# Side-chain replacements in a minibinder for a YceI-like protein

The surface covered by the binder was assembled from three parts of the target: a helix bearing leucine, histidine and glutamate, a strand and adjoining loop with nonpolar and aromatic side chains, and a loop rich in hydrophobic residues near the C terminus. The target was a lipid/polyisoprenoid-binding YceI-like domain-containing protein from Pseudomonadota. The binder, 85 residues long, met it with two helices and a terminal loop.

Target sequence: MNKTLIALALTSTLNVSAFAADSYTIDSRHTFPSFEVSHLGFSIQRGRFNNSAGKITLDTSAKSGSIDVTIDTASIDTGLAELEKHLQGEDFFDVAKYPTITFTSKSLKFEGDKLIGANGDFTMHGVTKPVNLVIDHFRCAPHPMNKKPTCGANATTTIKRSEFGITKYVPAVGDEVKIVIQVEATKD

Starting binder: DAKLARQVEDTVDFFIDFEVGEHRRLVAREGMRGRGIRPYTRAEIQEMKDRLRGYLRPMEARQRARMRRARAAAIANGLPPPVEA

Predicted starting complex, target first:
Amino acid sequence: MNKTLIALALTSTLNVSAFAADSYTIDSRHTFPSFEVSHLGFSIQRGRFNNSAGKITLDTSAKSGSIDVTIDTASIDTGLAELEKHLQGEDFFDVAKYPTITFTSKSLKFEGDKLIGANGDFTMHGVTKPVNLVIDHFRCAPHPMNKKPTCGANATTTIKRSEFGITKYVPAVGDEVKIVIQVEATKD
Amino acid sequence: DAKLARQVEDTVDFFIDFEVGEHRRLVAREGMRGRGIRPYTRAEIQEMKDRLRGYLRPMEARQRARMRRARAAAIANGLPPPVEA
Repeated sequence: MNKTLIALALTSTLNVSAFAADSYTIDSRHTFPSFEVSHLGFSIQRGRFNNSAGKITLDTSAKSGSIDVTIDTASIDTGLAELEKHLQGEDFFDVAKYPTITFTSKSLKFEGDKLIGANGDFTMHGVTKPVNLVIDHFRCAPHPMNKKPTCGANATTTIKRSEFGITKYVPAVGDEVKIVIQVEATKD
Repeated sequence: DAKLARQVEDTVDFFIDFEVGEHRRLVAREGMRGRGIRPYTRAEIQEMKDRLRGYLRPMEARQRARMRRARAAAIANGLPPPVEA
């Protein structure tokens, strides 16, 4: 048995390059963190952020990875310009002082080989709190147009904006905010 | 209580100023198109404020009572009090 050649090939492959976490760059054109909040008790209103960037790493065999996402708070989009001006102001996101929202995680949750969640640090309005994302859709495949390895996911969580110091007009503008995320990322 | 009244009035002012501003922009845009949409009168604005105040007061009173109960429970259990909204 040539155990030296087989063992060296296997150990060299595993120790040097084999199955390090794959790195992905977020596709800002298909990634729009969104929020839902009650308006006067009549409806749930929705808005989103149009400009997000970041990196994701995944190692499915080790059931590990990382998330590092930055959201441009000035990119808020509700479809109503005057509301966007207020949301960018001191009573809400205060984008002049807090230009970004961030989420960082090194604690990914797997069920088998399927990504189902992430615990991480969510920073908004200068306040950092632990947040658990529930991931209810996750798929990686070659992109049908260009064959680049691509992953996509849908995630949700719920926060109270008052815990981040965004307290104006509670409860007429609801305190509970559902965060709904669609994300796509391309392998580096 | 005075804190509740201030919170209600702050909220009324925010919503009504926003509505009046949106309506003023509509009047200007439709006037350029020859459509006779008129500004709110002072009396109409005051009526909107009074109606909104009446709508908001019980909602904010319930929230304030909820926060007082949650604060008392946290203190009784040796936990940090919740942030007041």

Nothing was measured in the laboratory, and every structure and effect described here was computed. Each variant was made from, and compared with, the best design up to that point, called the working design. All replacements were in the binder.

## R25->K + M59->W

Relative to the starting design, R25->K + M59->W greatly weakened the predicted association with the target. In the binder's first helix, R25 had lain against target E82 and formed a salt bridge with it, while M59 in the second helix had touched target P171. The variant could not be placed reliably on the target, so its contacts were unknown. Lysine keeps the charge of arginine but has less reach, and tryptophan is much bulkier than methionine. Either difference could have been responsible, and the pair was discarded.

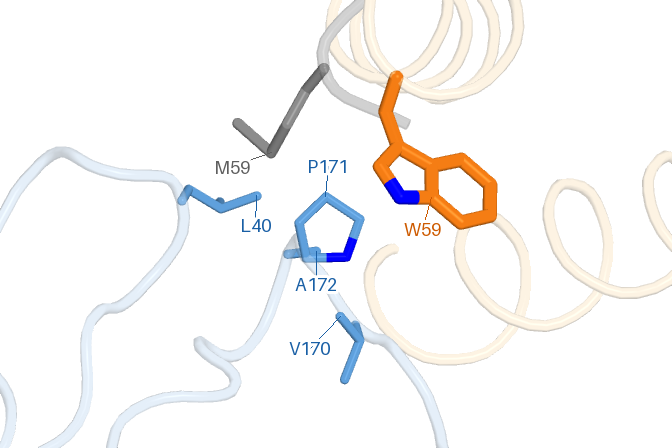
M59->W is shown with the old side chain in gray, the new one in orange, and target L40, V170, P171 and A172 in blue. Here and below, any dashes link polar atoms that lie close in one sampled model; the description keeps to bonds found in a majority of the models.

## Q63->Y

The Q63->Y variant was predicted to be a better binder than the working design. Glutamine at this second-helix position had touched only target P171, whereas tyrosine covered both V170 and P171. Elsewhere, binder M59 gained contact with target A172, and binder V83 with target E163. An aromatic ring offers a broad face to valine and proline, which probably suited this nonpolar loop better than an amide did. Y63 was carried forward.

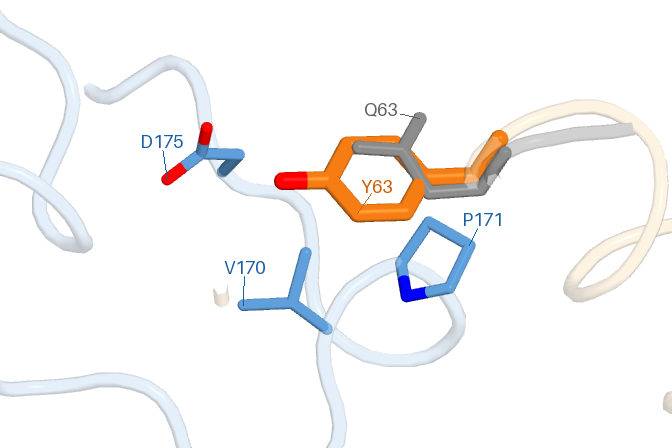
Q63->Y is shown beside target V170, P171 and D175.

## F18->V

After F18->V, the modelled interface was more stable. The phenylalanine, in the first helix, had contacted target L80, E82, L83 and H86, and valine retained only the last two. However, binder D10 gained a salt bridge to target K168, binder F14 reached target L83, and binder D17 formed a hydrogen bond to target H86. Removing the large ring may have let the helix settle more favorably, which illustrates why a side chain cannot be judged by its own contacts alone. V18 entered the working design.

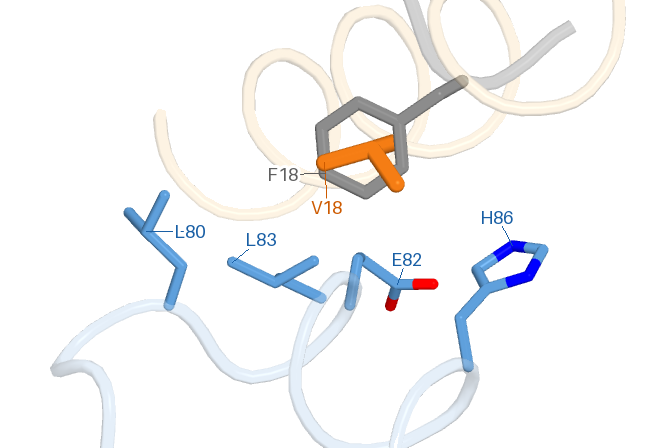
F18->V is shown with target L80, E82, L83 and H86.

## D17->L + Y63->W

In the predictions, the D17->L + Y63->W variant looked like a step backward. Leucine still rested against target H86 but could not make the hydrogen bond that aspartate had supplied. Tryptophan covered target V170 and P171, as tyrosine had. The salt bridge from binder D10 to target K168 disappeared, as did the contact of binder F14 with target L83. The lost polar interactions offered a plausible explanation, although the two replacements were not separated. Neither was kept.

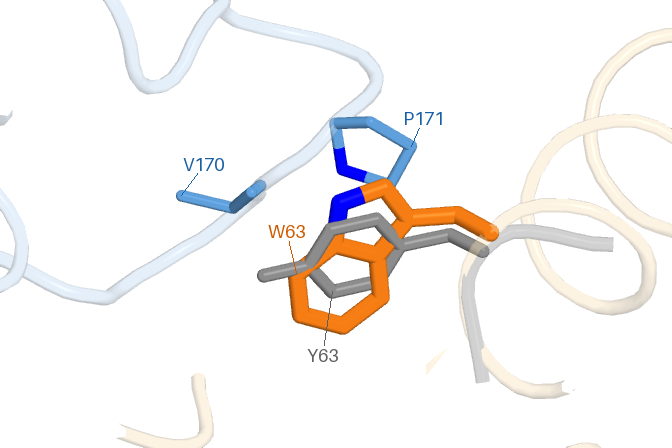
Y63->W is shown next to target V170 and P171.

## G21->N

As a result of G21->N, predicted affinity for the target fell. Glycine, in the first helix, had only grazed target E82, and asparagine made fuller contact with it. That added contact did not explain the decline, though partly burying an amide without a compensating hydrogen bond can be costly. The working design retained glycine.

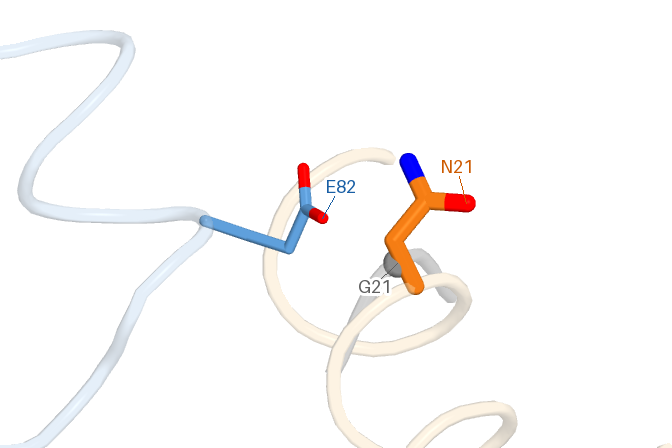
G21->N is shown with target E82.

## A85->Y

It seemed that A85->Y left the computed affinity about where it was. Alanine, the last residue of the binder's terminal loop, had touched target V170, and tyrosine extended the contact to target S162 and T167. A chain end is often mobile, so the cost of holding a large side chain there may have offset the extra packing. The replacement was not adopted.

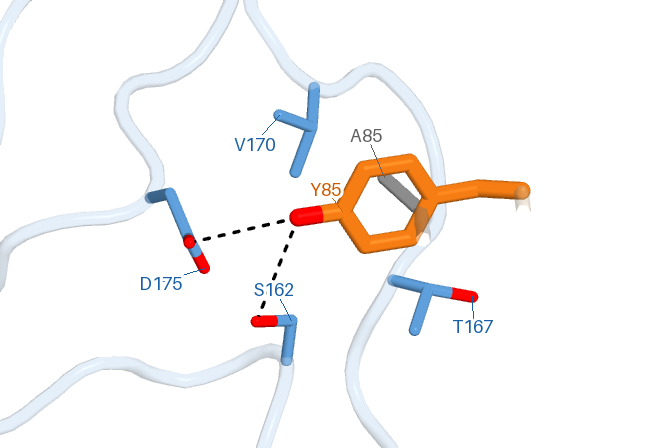
A85->Y is shown among target S162, T167, V170 and D175.

## F14->S

Compared with the working design, F14->S sharply weakened the modelled association. From the first helix, F14 had contacted target L83, H86, F92 and Y169, thereby spanning the target's helix and its hydrophobic loop. With serine, no dependable bound arrangement emerged. A small hydroxyl-bearing side chain cannot fill the space of a phenyl ring, and because this replacement was made alone, it pointed to F14 as an anchor. Phenylalanine stayed.

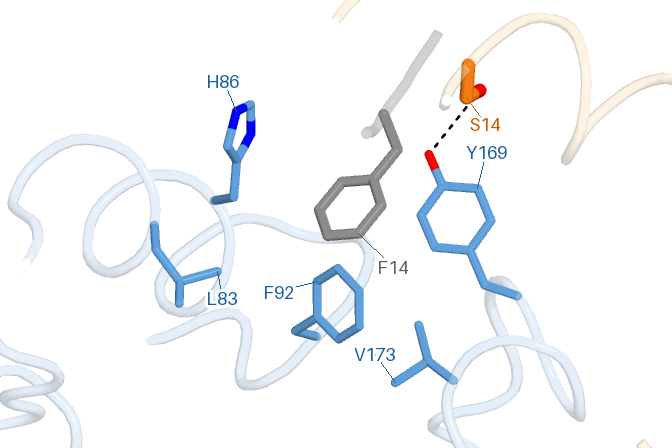
F14->S is shown with target L83, H86, F92, Y169 and V173.

## V18->R + Y63->W

The V18->R + Y63->W variant was predicted to bind far worse than the working design. Binder V18 had lain against target L83 and H86, and binder Y63 against target V170 and P171, but the new complex was too uncertain for contacts to be assigned. A long, charged arginine may have fitted poorly where valine had sat. W63, however, had now appeared in two unfavorable pairs without being tested alone, so it could have contributed. Both replacements were dropped.

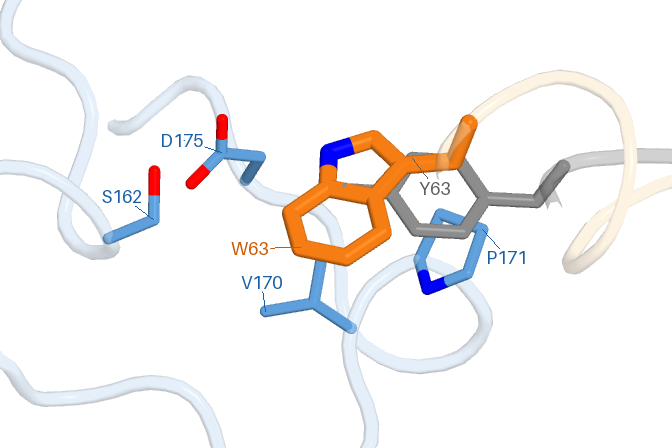
Y63->W is shown near target S162, V170, P171 and D175.

## V18->I + A85->V

The interface after V18->I + A85->V was computed to be more stable. Isoleucine preserved the contacts with target L83 and H86 and added E82. At the binder's terminus, valine touched target T167 as well as V170. Binder E60 regained contact with target P171, while binder F14 lost its contact with target L83. Modest increases in nonpolar bulk apparently improved the fit, although the share due to each was unknown. Both were carried forward.

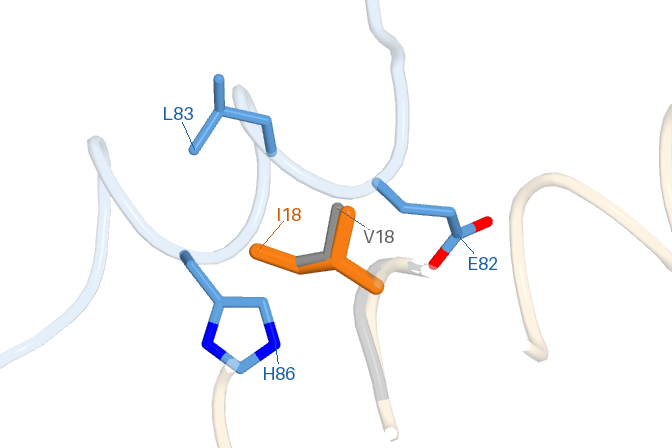
V18->I is shown against target E82, L83 and H86.

## D17->Y

The D17->Y variant looked like a large setback for predicted binding. Aspartate had touched target H86 and formed a hydrogen bond with it, despite lying near the like charge of target E82. Tyrosine removed that repulsion but only brushed the two residues, and the hydrogen bond was gone. The short polar link to histidine was probably worth more than relief from the neighboring charge. D17 was retained.

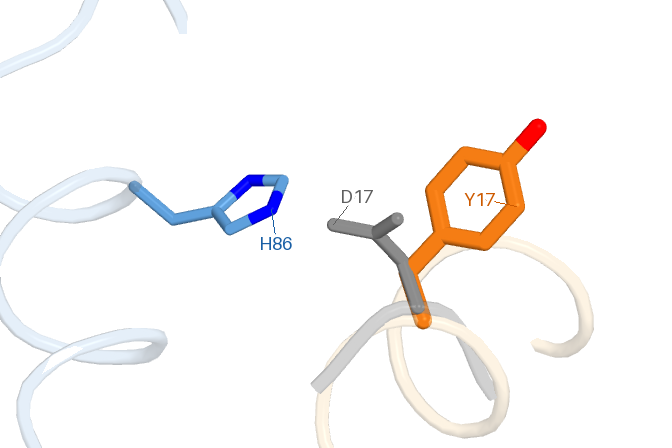
D17->Y is shown beside target H86.

## M32->A + A72->R

With M32->A + A72->R, predicted affinity was neither appreciably gained nor lost. Position 32 lay in the binder's first helix and position 72 in its second, and neither made a persistent contact with the target before or after replacement. The result was consistent with both lying outside the binding surface. The working design was left unchanged.

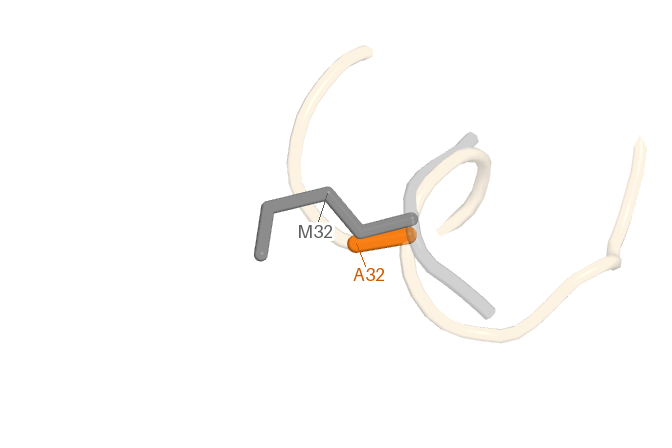
M32->A is shown with no target residue near enough to be drawn.

## L56->R

L56->R appeared to leave the expected affinity much lower. Leucine, in the second helix, had made only glancing contact with target L40 and A172, and arginine pressed against both. Meanwhile, binder T11 lost contact with target Y169, and binder Y55 no longer packed against target L40. A like-charge pairing of binder R25 with target K85 also vanished, evidently without making up the difference. Placing a large charged group against nonpolar residues probably disturbed the surrounding fit, and the variant was set aside.

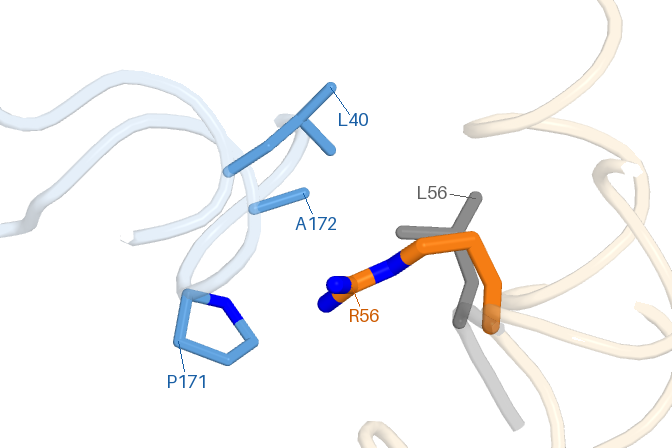
L56->R is shown with target L40, P171 and A172.

## F14->W + I18->P

Relative to the working design, F14->W + I18->P severely weakened the computed association. Binder F14 had contacted target H86, F92 and Y169, and binder I18 had contacted target E82, L83 and H86. No trustworthy placement was obtained for the variant. Proline lacks the backbone amide hydrogen needed within a helix, and tryptophan may have been too large for the phenylalanine site, but these effects could not be distinguished. Neither replacement was kept.

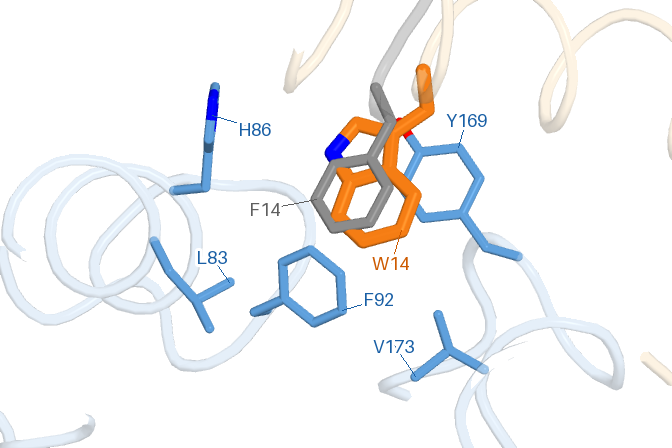
F14->W is shown among target L83, H86, F92, Y169 and V173.

## E22->F + E60->F

The E22->F + E60->F variant was modelled as a better binder than the working design. In the first helix, E22 had touched target L80 and E82 and formed hydrogen bonds to the backbone of target A81 and E82. Phenylalanine gave up those bonds but preserved the packing. In the second helix, E60 had touched only target P171, whereas F60 spread across V170, P171 and A172.

Binder D17 also ceased to lie near the like charge of target E82, and binder R25 stopped packing against target A81 and E82. Broader nonpolar coverage of the target's loop and less negative charge near its E82 were both reasonable explanations, so neither replacement could be credited alone. The pair joined the working design.

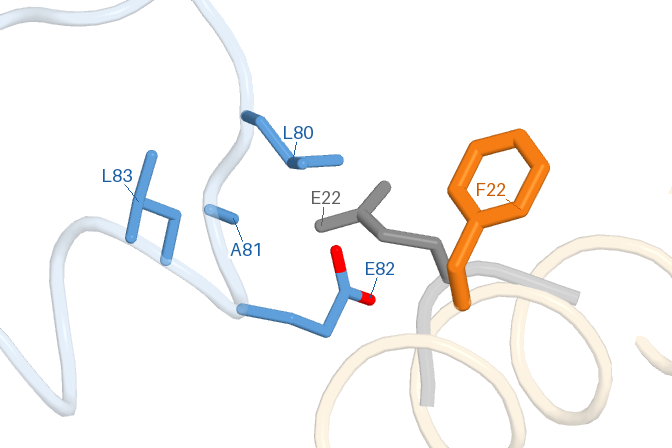
E22->F is shown alongside target L80, A81, E82 and L83.

## F14->T + Y55->M

After F14->T + Y55->M, the predicted interface was far less stable. Threonine reached target Y169 but not H86 or F92, which phenylalanine had also touched. In the second helix, Y55 had contacted target L40 and F42 and formed a hydrogen bond to the L40 backbone, while methionine kept only the F42 contact.

The disturbance spread further. Binder F15 lost target H39 and A172 and gained Y169, and binder D17 lost its hydrogen bond to target H86, although binder Y63 gained one to target D175. The outcome agreed with the earlier sensitivity of position 14 but did not isolate the role of Y55. Both aromatic residues were retained.

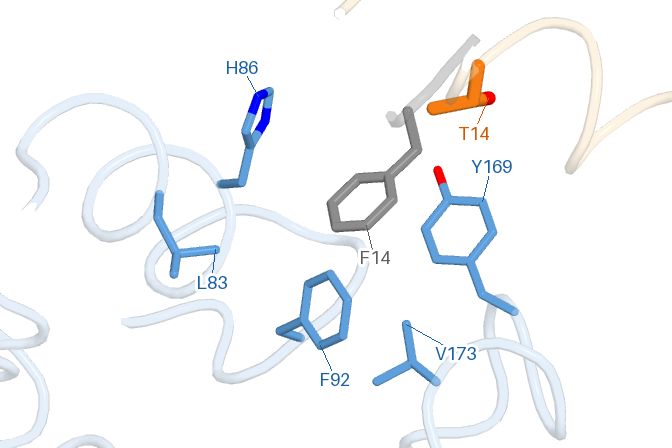
F14->T is shown with target L83, H86, F92, Y169 and V173.

## D17->R

As a result of D17->R, some predicted affinity was lost. Aspartate had rested on target H86 and formed a hydrogen bond with it, whereas arginine found no lasting partner. Binder I18 also lost target E82 and L83, and binder F15 lost target A172. As with leucine and tyrosine at this position, the decline accompanied loss of the hydrogen bond, suggesting that a short acceptor suited the site. Aspartate stayed.

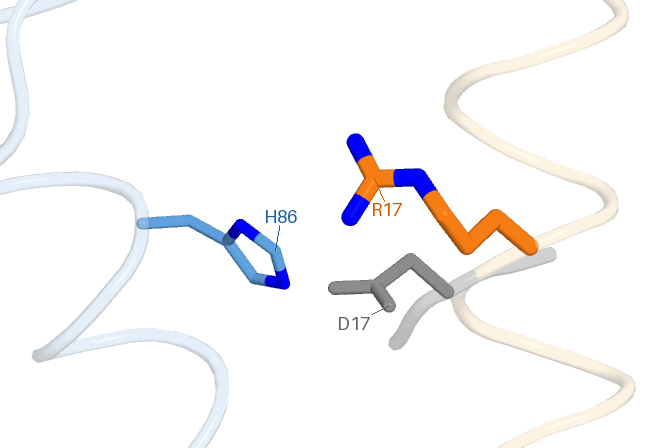
D17->R is shown near target H86.

## A65->P

It seemed that A65->P left the modelled affinity lower. Neither residue at this second-helix position made sustained contact with the target, and the one new contact, between binder F60 and target Y169, did not account for the result. Proline may have distorted the helix that presented binder M59, F60 and Y63 to the target. The replacement was rejected.

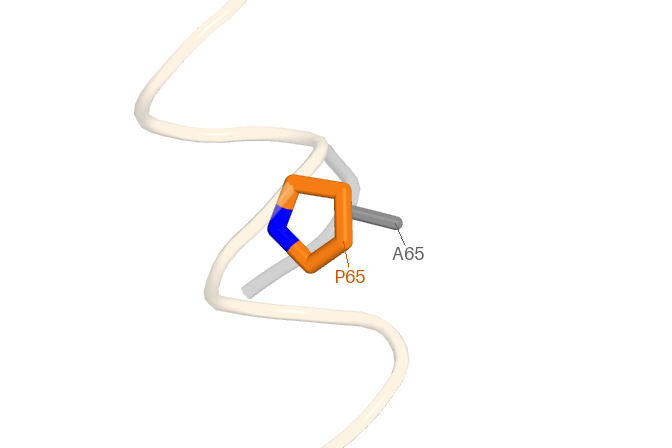
A65->P is shown without target residues, none being close enough to draw.

## The final design

The best design was the one produced by E22->F + E60->F. It differed from the start by F18->I + E22->F + E60->F + Q63->Y + A85->V, was predicted to bind far better, and had a confidently modelled interface.

Final binder: DAKLARQVEDTVDFFIDIEVGFHRRLVAREGMRGRGIRPYTRAEIQEMKDRLRGYLRPMFARYRARMRRARAAAIANGLPPPVEV

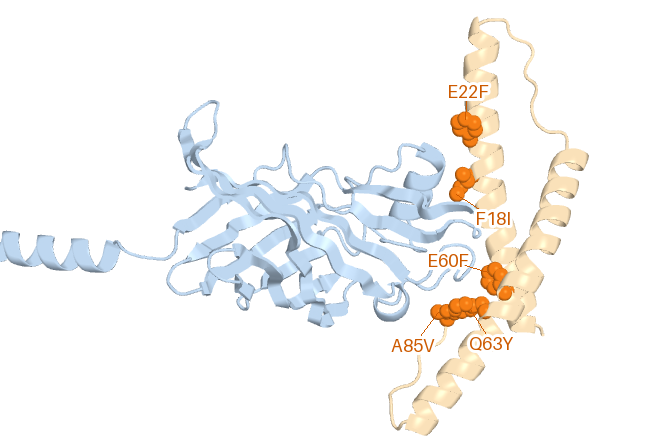
The whole final complex is shown with the target in pale blue, the binder in pale orange, and side chains that differ from the start as orange spheres.

## What the predictions favored for this target

On the binder's first helix, the predictions most clearly favored phenylalanine at position 14, against target H86, F92 and Y169, and aspartate at 17, as a hydrogen-bond partner for target H86. Position 18 was best served by a branched aliphatic side chain against target L83 and H86, and glycine was preferred to asparagine at 21. Binder F22, introduced as half of a pair, covered target L80 and E82. Binder T11 and F15 supplied further packing, and salt bridges joined binder D10 to target K168 and binder R25 to target E82, although none of these four was tested alone.

On the second helix, the favored designs laid nonpolar and aromatic side chains, M59, F60 and Y63, over the target's loop from V170 to A172. Among these, only the benefit of Y63 was isolated. Binder Y55 combined packing on target L40 and F42 with a backbone hydrogen bond. The binder's terminal V83 and V85 extended the interface, though tyrosine at 85 had offered no advantage over alanine.

The predictions argued against small polar residues at binder position 14, loss of the aspartate at 17, arginine at 56 and possibly at 18, and proline within either helix. Tryptophan at 14, 59 or 63 occurred only in unfavorable pairs and remained suspect. In general, added contact was favored when its chemistry matched the target surface and the principal neighboring interactions were preserved.